User: This minibinder is designed against the phosphatase domain of a polynucleotide kinase (PNKP) protein. How does it sit?

Target: MNTLLPAAVLVDIDGTLAARVTDRSPYDWHRVGEDAPVAAVVTVVRALHAAGHRIVVVSGRDDECRRQTESWLTHHLDVPYDELLMRRARDNRRDAVVKRELYKRHIRDRYDVQFVLDDRDQVVRMWRELGLVCFQVAPGNF

Starting binder: MRKVTAEEFKAMSAEERAEVLWERLEAEGYEDIESAKRILHRYLFEFGVSGSRAYKQFEGKVKTEEELRRYVEALGAA

The predicted pose of the binder on its target:
């Protein structure tokens, strides 16, 4: 029934749309606003949206930083996105587990997913195990 | 497990902070090192303490429980 669902692209944030450029660790969630956009990825996502794809942002970031992440996306991506799906606060499971759950709960039955942009090896493998095409945009052995 | 406030945690010695973090990690239980690191940093976040120095020092080099124990010691010293 995929032809009845809107076409979408899934887009990761950390290591995909955004790069850490200060001394913050990935766990300093209130400091995500310090991150720089990855120009190449932003350009591609803007082009995909202009071509008619829905943009669904899927992040392993703790939702404690949802507001800061939304502000960052508004300022640097500046593309309408359908959803920002995030890890719930205090969910300590691996990224692949969290993102697989987000996919099953919020994406699988709502969107015809064309492909995914992500960087992390474990997550890229997970997307491909689900039968999705995944473009790995950066080294992700972490 | 004793309740520890952010102010109490910050006033502790490096060794006491490491002990608190390890006790919290043990109480929660973890499936793998990635989960363990996330648990530790969640508690640091709640205590209002940055783990960025220890993260940079160990940057992807925590793969065993022995290395995790050393990481916890570094987090306590931060």
């Amino acid at each position: 029934m995929n032809t009845l669902l809107p076409a979408a692209v899934l887009v990761d944030i950390d290591g995909t749309l955004a790069a850490r450029v200060t001394d913050r660790s990935p766990y300093d969630w209130h400091r995500v606003g310090e991150d720089a956009p990855v120009a190449a990825v932003v350009t591609v996502v803007r082009a995909l949206h202009a071509a008619g794809h829905r943009i669904v942002v899927v992040s392993g970031r703790d939702d404690e930083c949802r507001r800061q992440t939304e502000s960052w996306l508004t300022h640097h991506l500046d593309v309408p996105y359908d959803e920002l799906l995030m890890r719930r606060a205090r969910d300590n499971r691996r990224d692949a587990v969290v993102k697989r759950e987000l996919y099953k709960r919020h994406i699988r039955d709502r969107y015809d997913v064309q492909f995914v942009l992500d960087d992390r090896d474990q997550v890229v493998r997970m997307w491909r195990e689900l039968g999705l095409v995944c473009f790995q945009v950066a080294p992700g052995n972490f | 497990m004793r309740k520890v406030t952010a102010e109490e945690f910050k006033a502790m010695s490096a060794e006491e902070r490491a002990e608190v973090l390890w006790e919290r990690l043990e109480a929660e239980g973890y499936e793998d090192i990635e989960s363990a690191k996330r648990i530790l940093h969640r508690y640091l976040f709640e205590f209002g303490v940055s783990g960025s120095r220890a993260y940079k020092q160990f940057e992807g080099k925590v793969k065993t429980e022995e290395e995790l124990r050393r990481y916890v010691e570094a987090l306590g010293a931060a």

Advisor: All structures and outcomes here are computed, not measured. The binder's third helix lies across the target's loops. Its E34 reaches target R94, D95, R120 and Q122, while S35, R38 and I39 gather around target N92. Binder H41, R42, F45 and E46 meet a patch including target Y27, W29, D62 and R90. Farther along, binder S50, S52 and Y55 hold the target's S25–D28 stretch.

User: I'm tempted to drop the S50Y mutant. Would that mean missing a better binder?

Advisor: No, predicted binding falls sharply. The loop serine's hydrogen bond to target D28 gives way to tyrosine packing against target H30, and binder S52 loses its bond to the target's S25 backbone. The ring may be too bulky here.

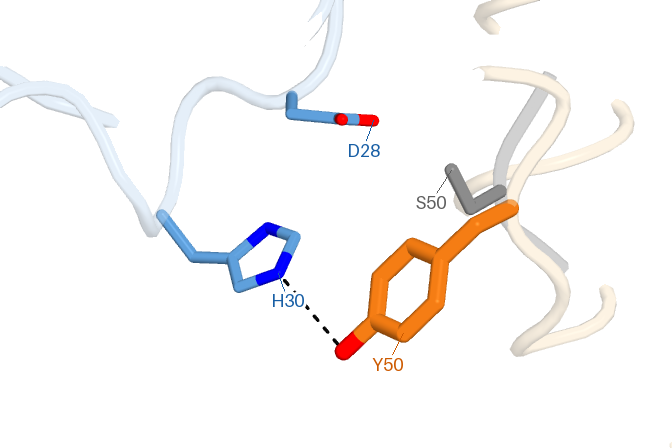
S50Y near target D28 and H30, with the old side chain gray, the new one orange and target residues blue. Each close-up shows one of several predicted models, with close polar atoms joined by dashes; only those that persist from model to model count as bonds in the text.

User: Do E28M and S52V together reduce binding?

Advisor: Yes, greatly, in the prediction. Binder M28 only grazes target N92. Valine rests against target R24 but lacks the hydroxyl that bonded to target S25 and D28. That is a plausible cause, though the changes aren't tested separately.

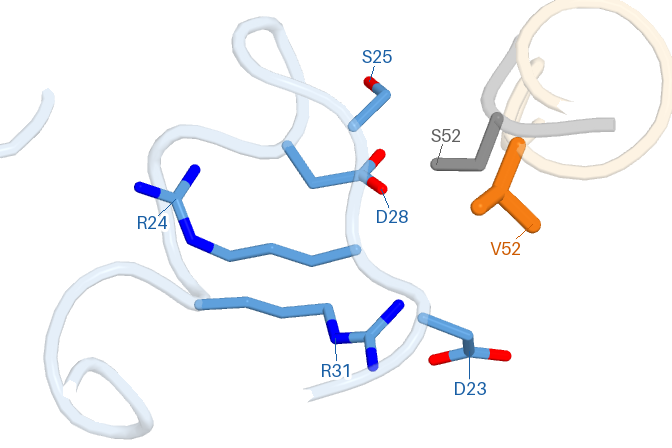
S52V with target R24, S25 and D28.

User: What's the effect of R42N?

Advisor: Negative, and strongly so, as modelled. Arginine lies against target W29 and R90 and forms a salt bridge with D62. The shorter, neutral asparagine makes just a hydrogen bond to target N92, suggesting that reach and charge matter.

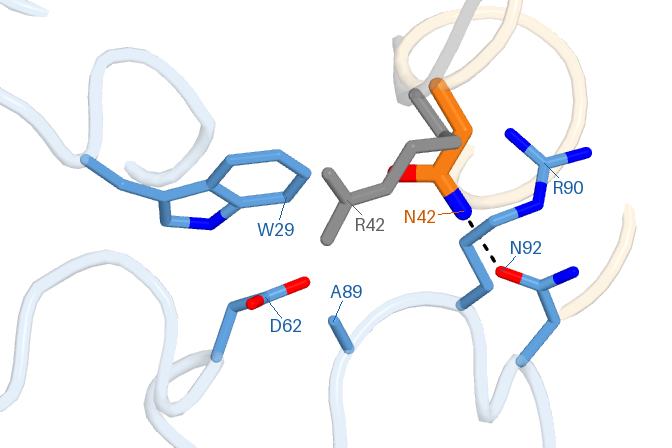
R42N with target W29, D62, R90 and N92.

User: Would skipping E34A mean missing a better binder?

Advisor: No, expected binding declines. Glutamate pairs with target R120, lies against R94 and hydrogen-bonds to Q122 and the D95 backbone. Alanine loses all this and merely brushes target Y27.

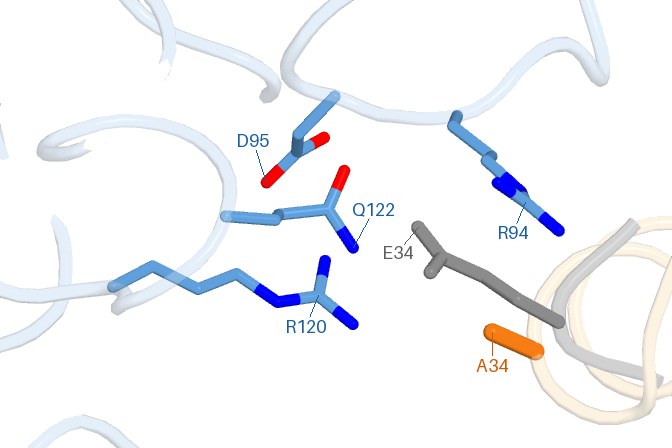
E34A with target R94, D95, R120 and Q122.

User: Do S52E and Y55F reduce binding?

Advisor: Yes, the computed loss is large. Binder F55 keeps tyrosine's packing on target S25, P26 and Y27. Binder E52 gains a salt bridge to target R31 but replaces serine's hydrogen bonds with negative charge near target D23 and D28. Repulsion seems likely, though Y55F may contribute.

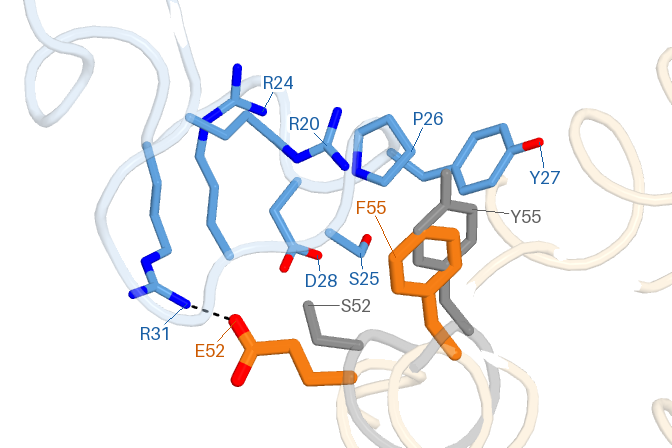
S52E and Y55F with target S25, P26, Y27, D28 and R31.

User: What does R42I do?

Advisor: Negative: predicted binding drops steeply, and no reliable placement emerges. Isoleucine cannot replace arginine's salt bridge to target D62, so hydrophobicity alone seems insufficient.

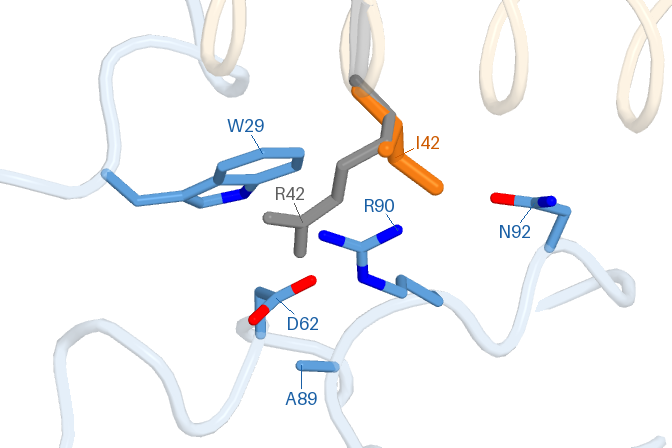
R42I laid onto the earlier design's pose, with target W29, D62 and R90.

User: I'm tempted to drop D32W. Would I miss a better binder?

Advisor: Yes, keep it; it is predicted to bind better and becomes the parent sequence. Both residues in this loop position touch target R94, but a broad aromatic ring may suit arginine's flat charged group better. Binder Y55 also gains a hydrogen bond to target R20.

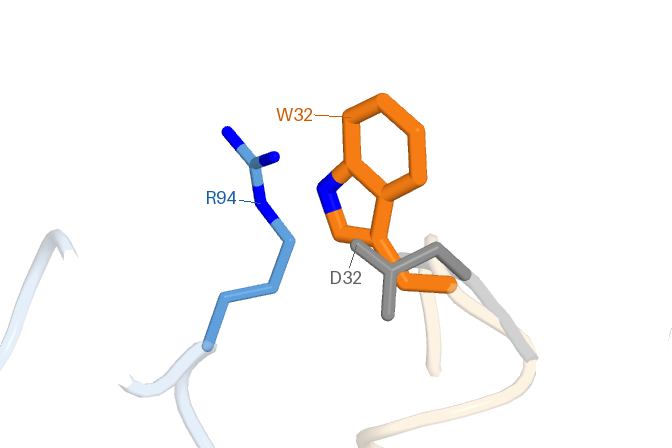
D32W with target R94.

User: Does combining W32D with F45Q reduce binding?

Advisor: Yes, heavily, by the prediction. The restored aspartate forms a salt bridge with target R94 but undoes the tryptophan change. Binder F45 sits against target W29, H30 and E64, which glutamine only skims. The share owed to F45Q is unclear.

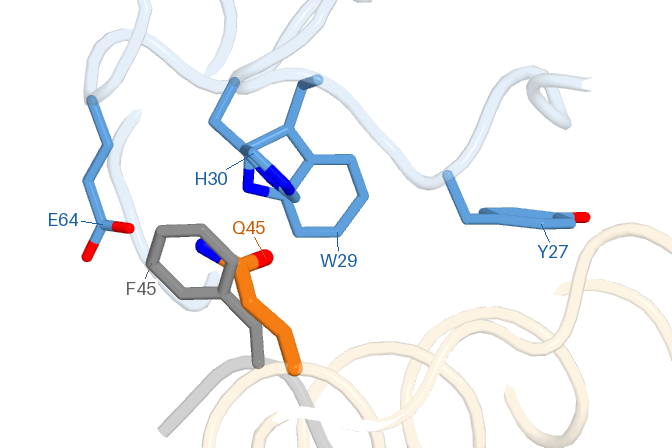
F45Q with target Y27, W29, H30 and E64.

User: And E34K?

Advisor: Negative, with a large modelled loss. Glutamate's salt bridge and hydrogen bonds vanish, and lysine puts positive charge beside target R120, probably repelling it.

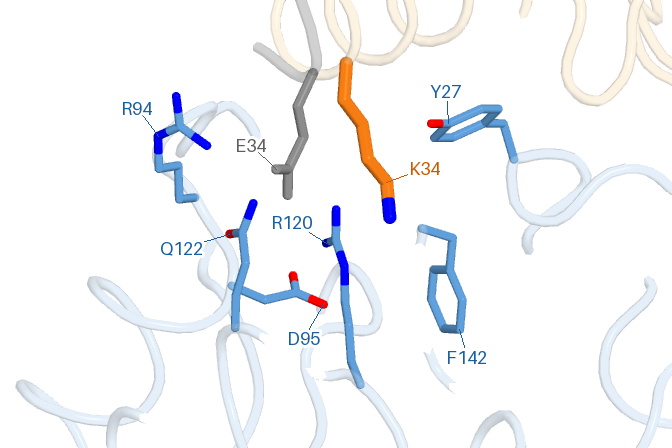
E34K with target R94, D95, R120 and Q122.

User: Would leaving out F45N cost me a better binder?

Advisor: No, it is expected to bind about the same, so the parent sequence stays. Asparagine trades the ring's packing on target W29, H30 and E64 for a hydrogen bond to the target's Y27 backbone, which may compensate.

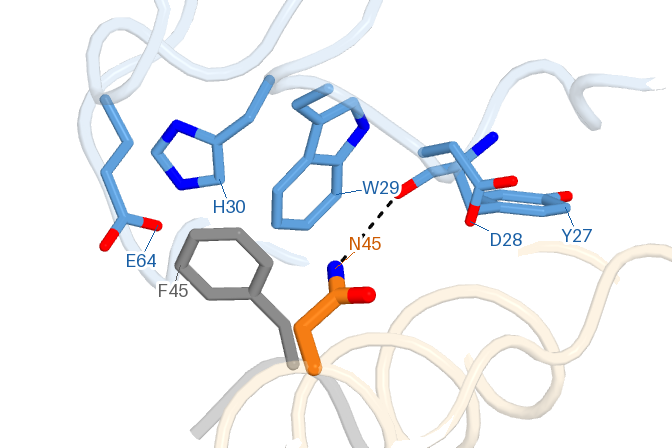
F45N with target Y27, W29, H30 and E64.

User: Does E34P reduce binding?

Advisor: Yes, predicted binding falls. Proline loses glutamate's polar contacts and has only slight contact with target Y27 and R120. It can also strain a helix, but alanine's decline suggests the missing carboxylate is explanation enough.

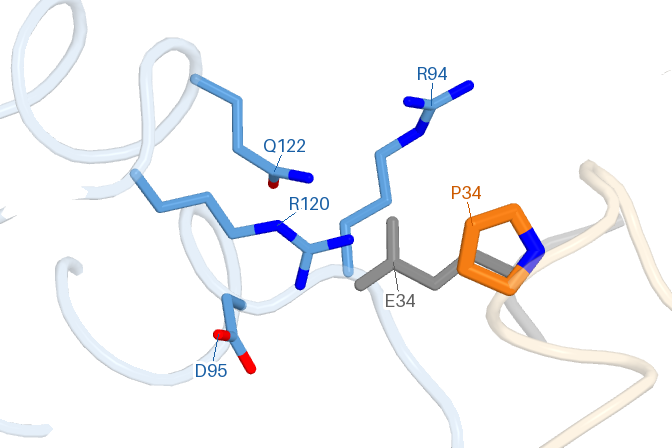
E34P with target R94, D95, R120 and Q122.

User: What's the effect of E28D?

Advisor: Neutral, as computed, and it isn't carried forward. This glutamate in the binder's second helix scarcely reaches target N92, and aspartate makes no lasting contact, so little seems at stake.

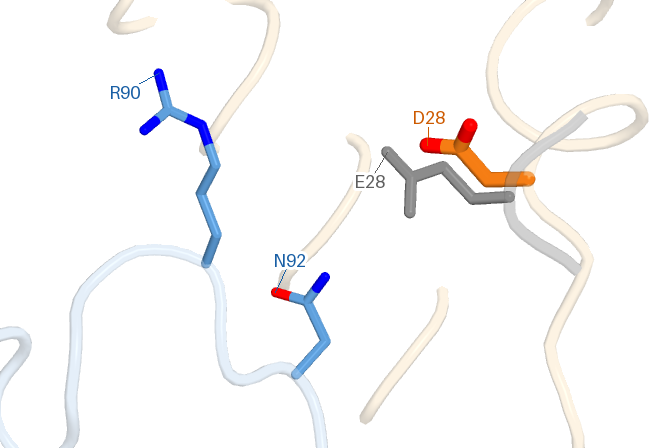
Binder E28D with target R90 and N92.

User: I'm tempted to drop I39T with R42D. Would I miss a better binder?

Advisor: No, predicted binding is far weaker, with no dependable pose. In the parent sequence, I39 rests on target N92, and R42 on target W29 and R90. Aspartate would bring negative charge toward target D62, though the threonine could also hurt.

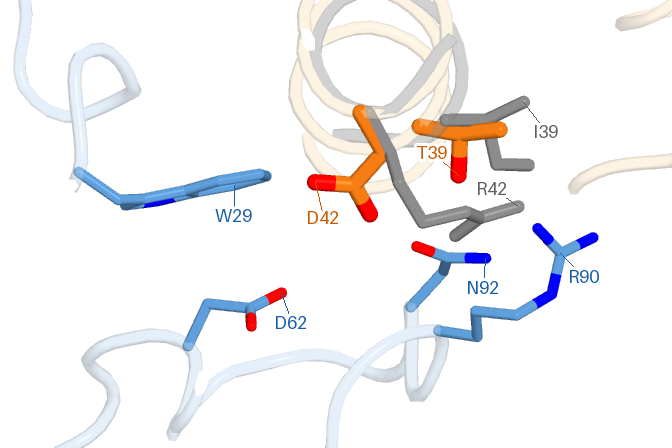
R42D and I39T laid onto the earlier design's pose, with target W29, D62, R90 and N92.

User: Do W32H and S52T reduce binding?

Advisor: No, they increase predicted binding, and this mutant becomes the parent sequence. Histidine keeps a ring against target R94. Threonine keeps the hydrogen bond to target D28 but loses the one to the S25 backbone, and binder S50 lets go of target D28. These contacts don't explain the gain, and neither change can be credited alone.

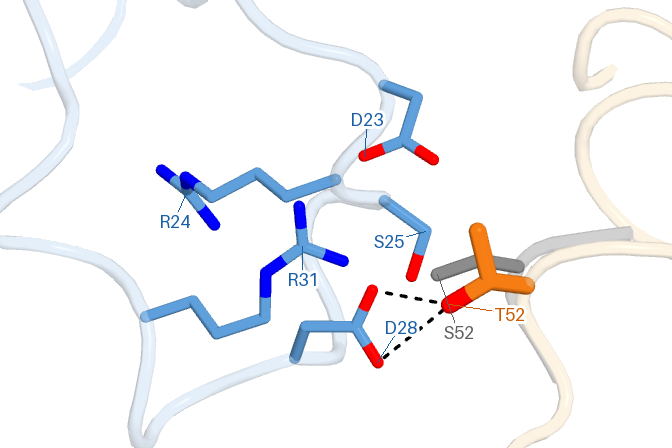
S52T with target R24, S25 and D28.

User: What about E34P with R38L?

Advisor: Negative: expected binding plunges, and the placement is uncertain. Proline again removes the carboxylate that pairs with target R120. Leucine replaces an arginine that lies against target R87 and N92, despite sharing R87's charge. R38L is never tested alone, so its cost is unknown.

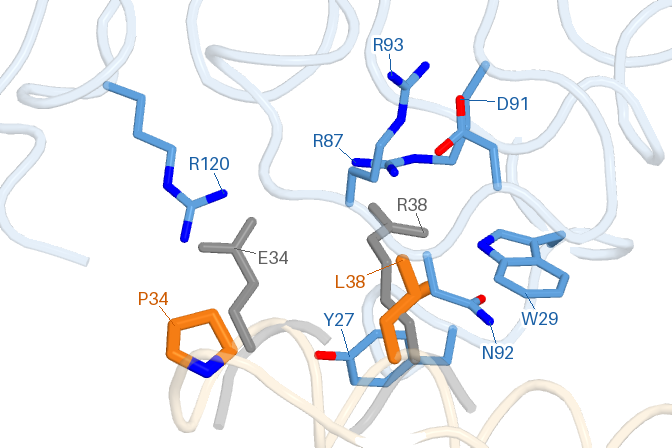
R38L and E34P with target R87, N92 and R120.

User: Would dropping R42Y with F45R mean missing a better binder?

Advisor: No, modelled binding is much weaker. Binder R45 touches target W29 and takes over R42's salt bridges to target D62 and E64, while binder Y42 hydrogen-bonds to target R90. Binder E34, however, loses target R94 and D95. Moving the charge one helical turn may shift the helix unfavorably.

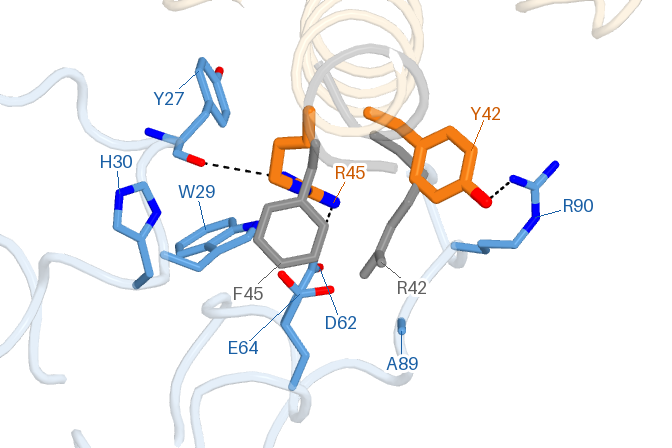
R42Y and F45R with target W29, D62, E64 and R90.

User: Which design comes out best?

Advisor: The one carrying D32H and S52T relative to the start. It is predicted to bind better than the starting design, with a confidently modelled interface.

Final binder: MRKVTAEEFKAMSAEERAEVLWERLEAEGYEHIESAKRILHRYLFEFGVSGTRAYKQFEGKVKTEEELRRYVEALGAA

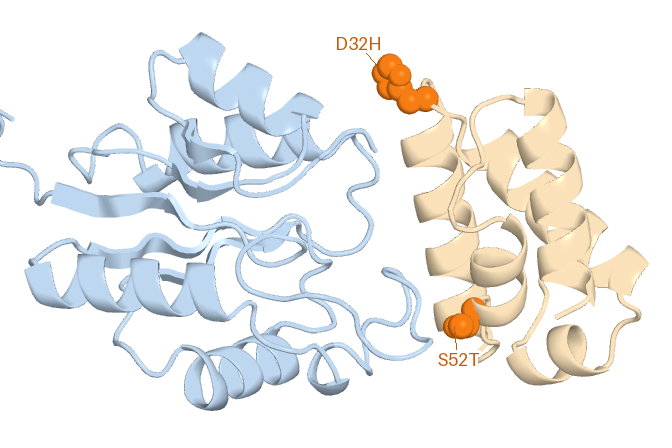
The final complex, with the target pale blue, the binder pale orange and side chains that differ from the start as orange spheres.

User: So what does this target want from a binder?

Advisor: The predictions favor two charged anchors on the binder's third helix: glutamate at 34, facing target R120, Q122 and the D95 backbone, and arginine at 42, reaching past target W29 to D62 and E64. Every mutant replacing either fares worse.

They also favor a ring at binder position 32 against target R94 and, more tentatively, a small hydroxyl side chain at 52 for target D28. The best design retains R38 and I39 against target N92, and Y55 on target S25–Y27, though none is tested alone. Binder position 45 accepts phenylalanine or asparagine, and 28 either acidic residue.

Avoid positive charge at binder position 34, shorter or uncharged residues at 42, tyrosine at 50 and, probably, valine or an acid at 52.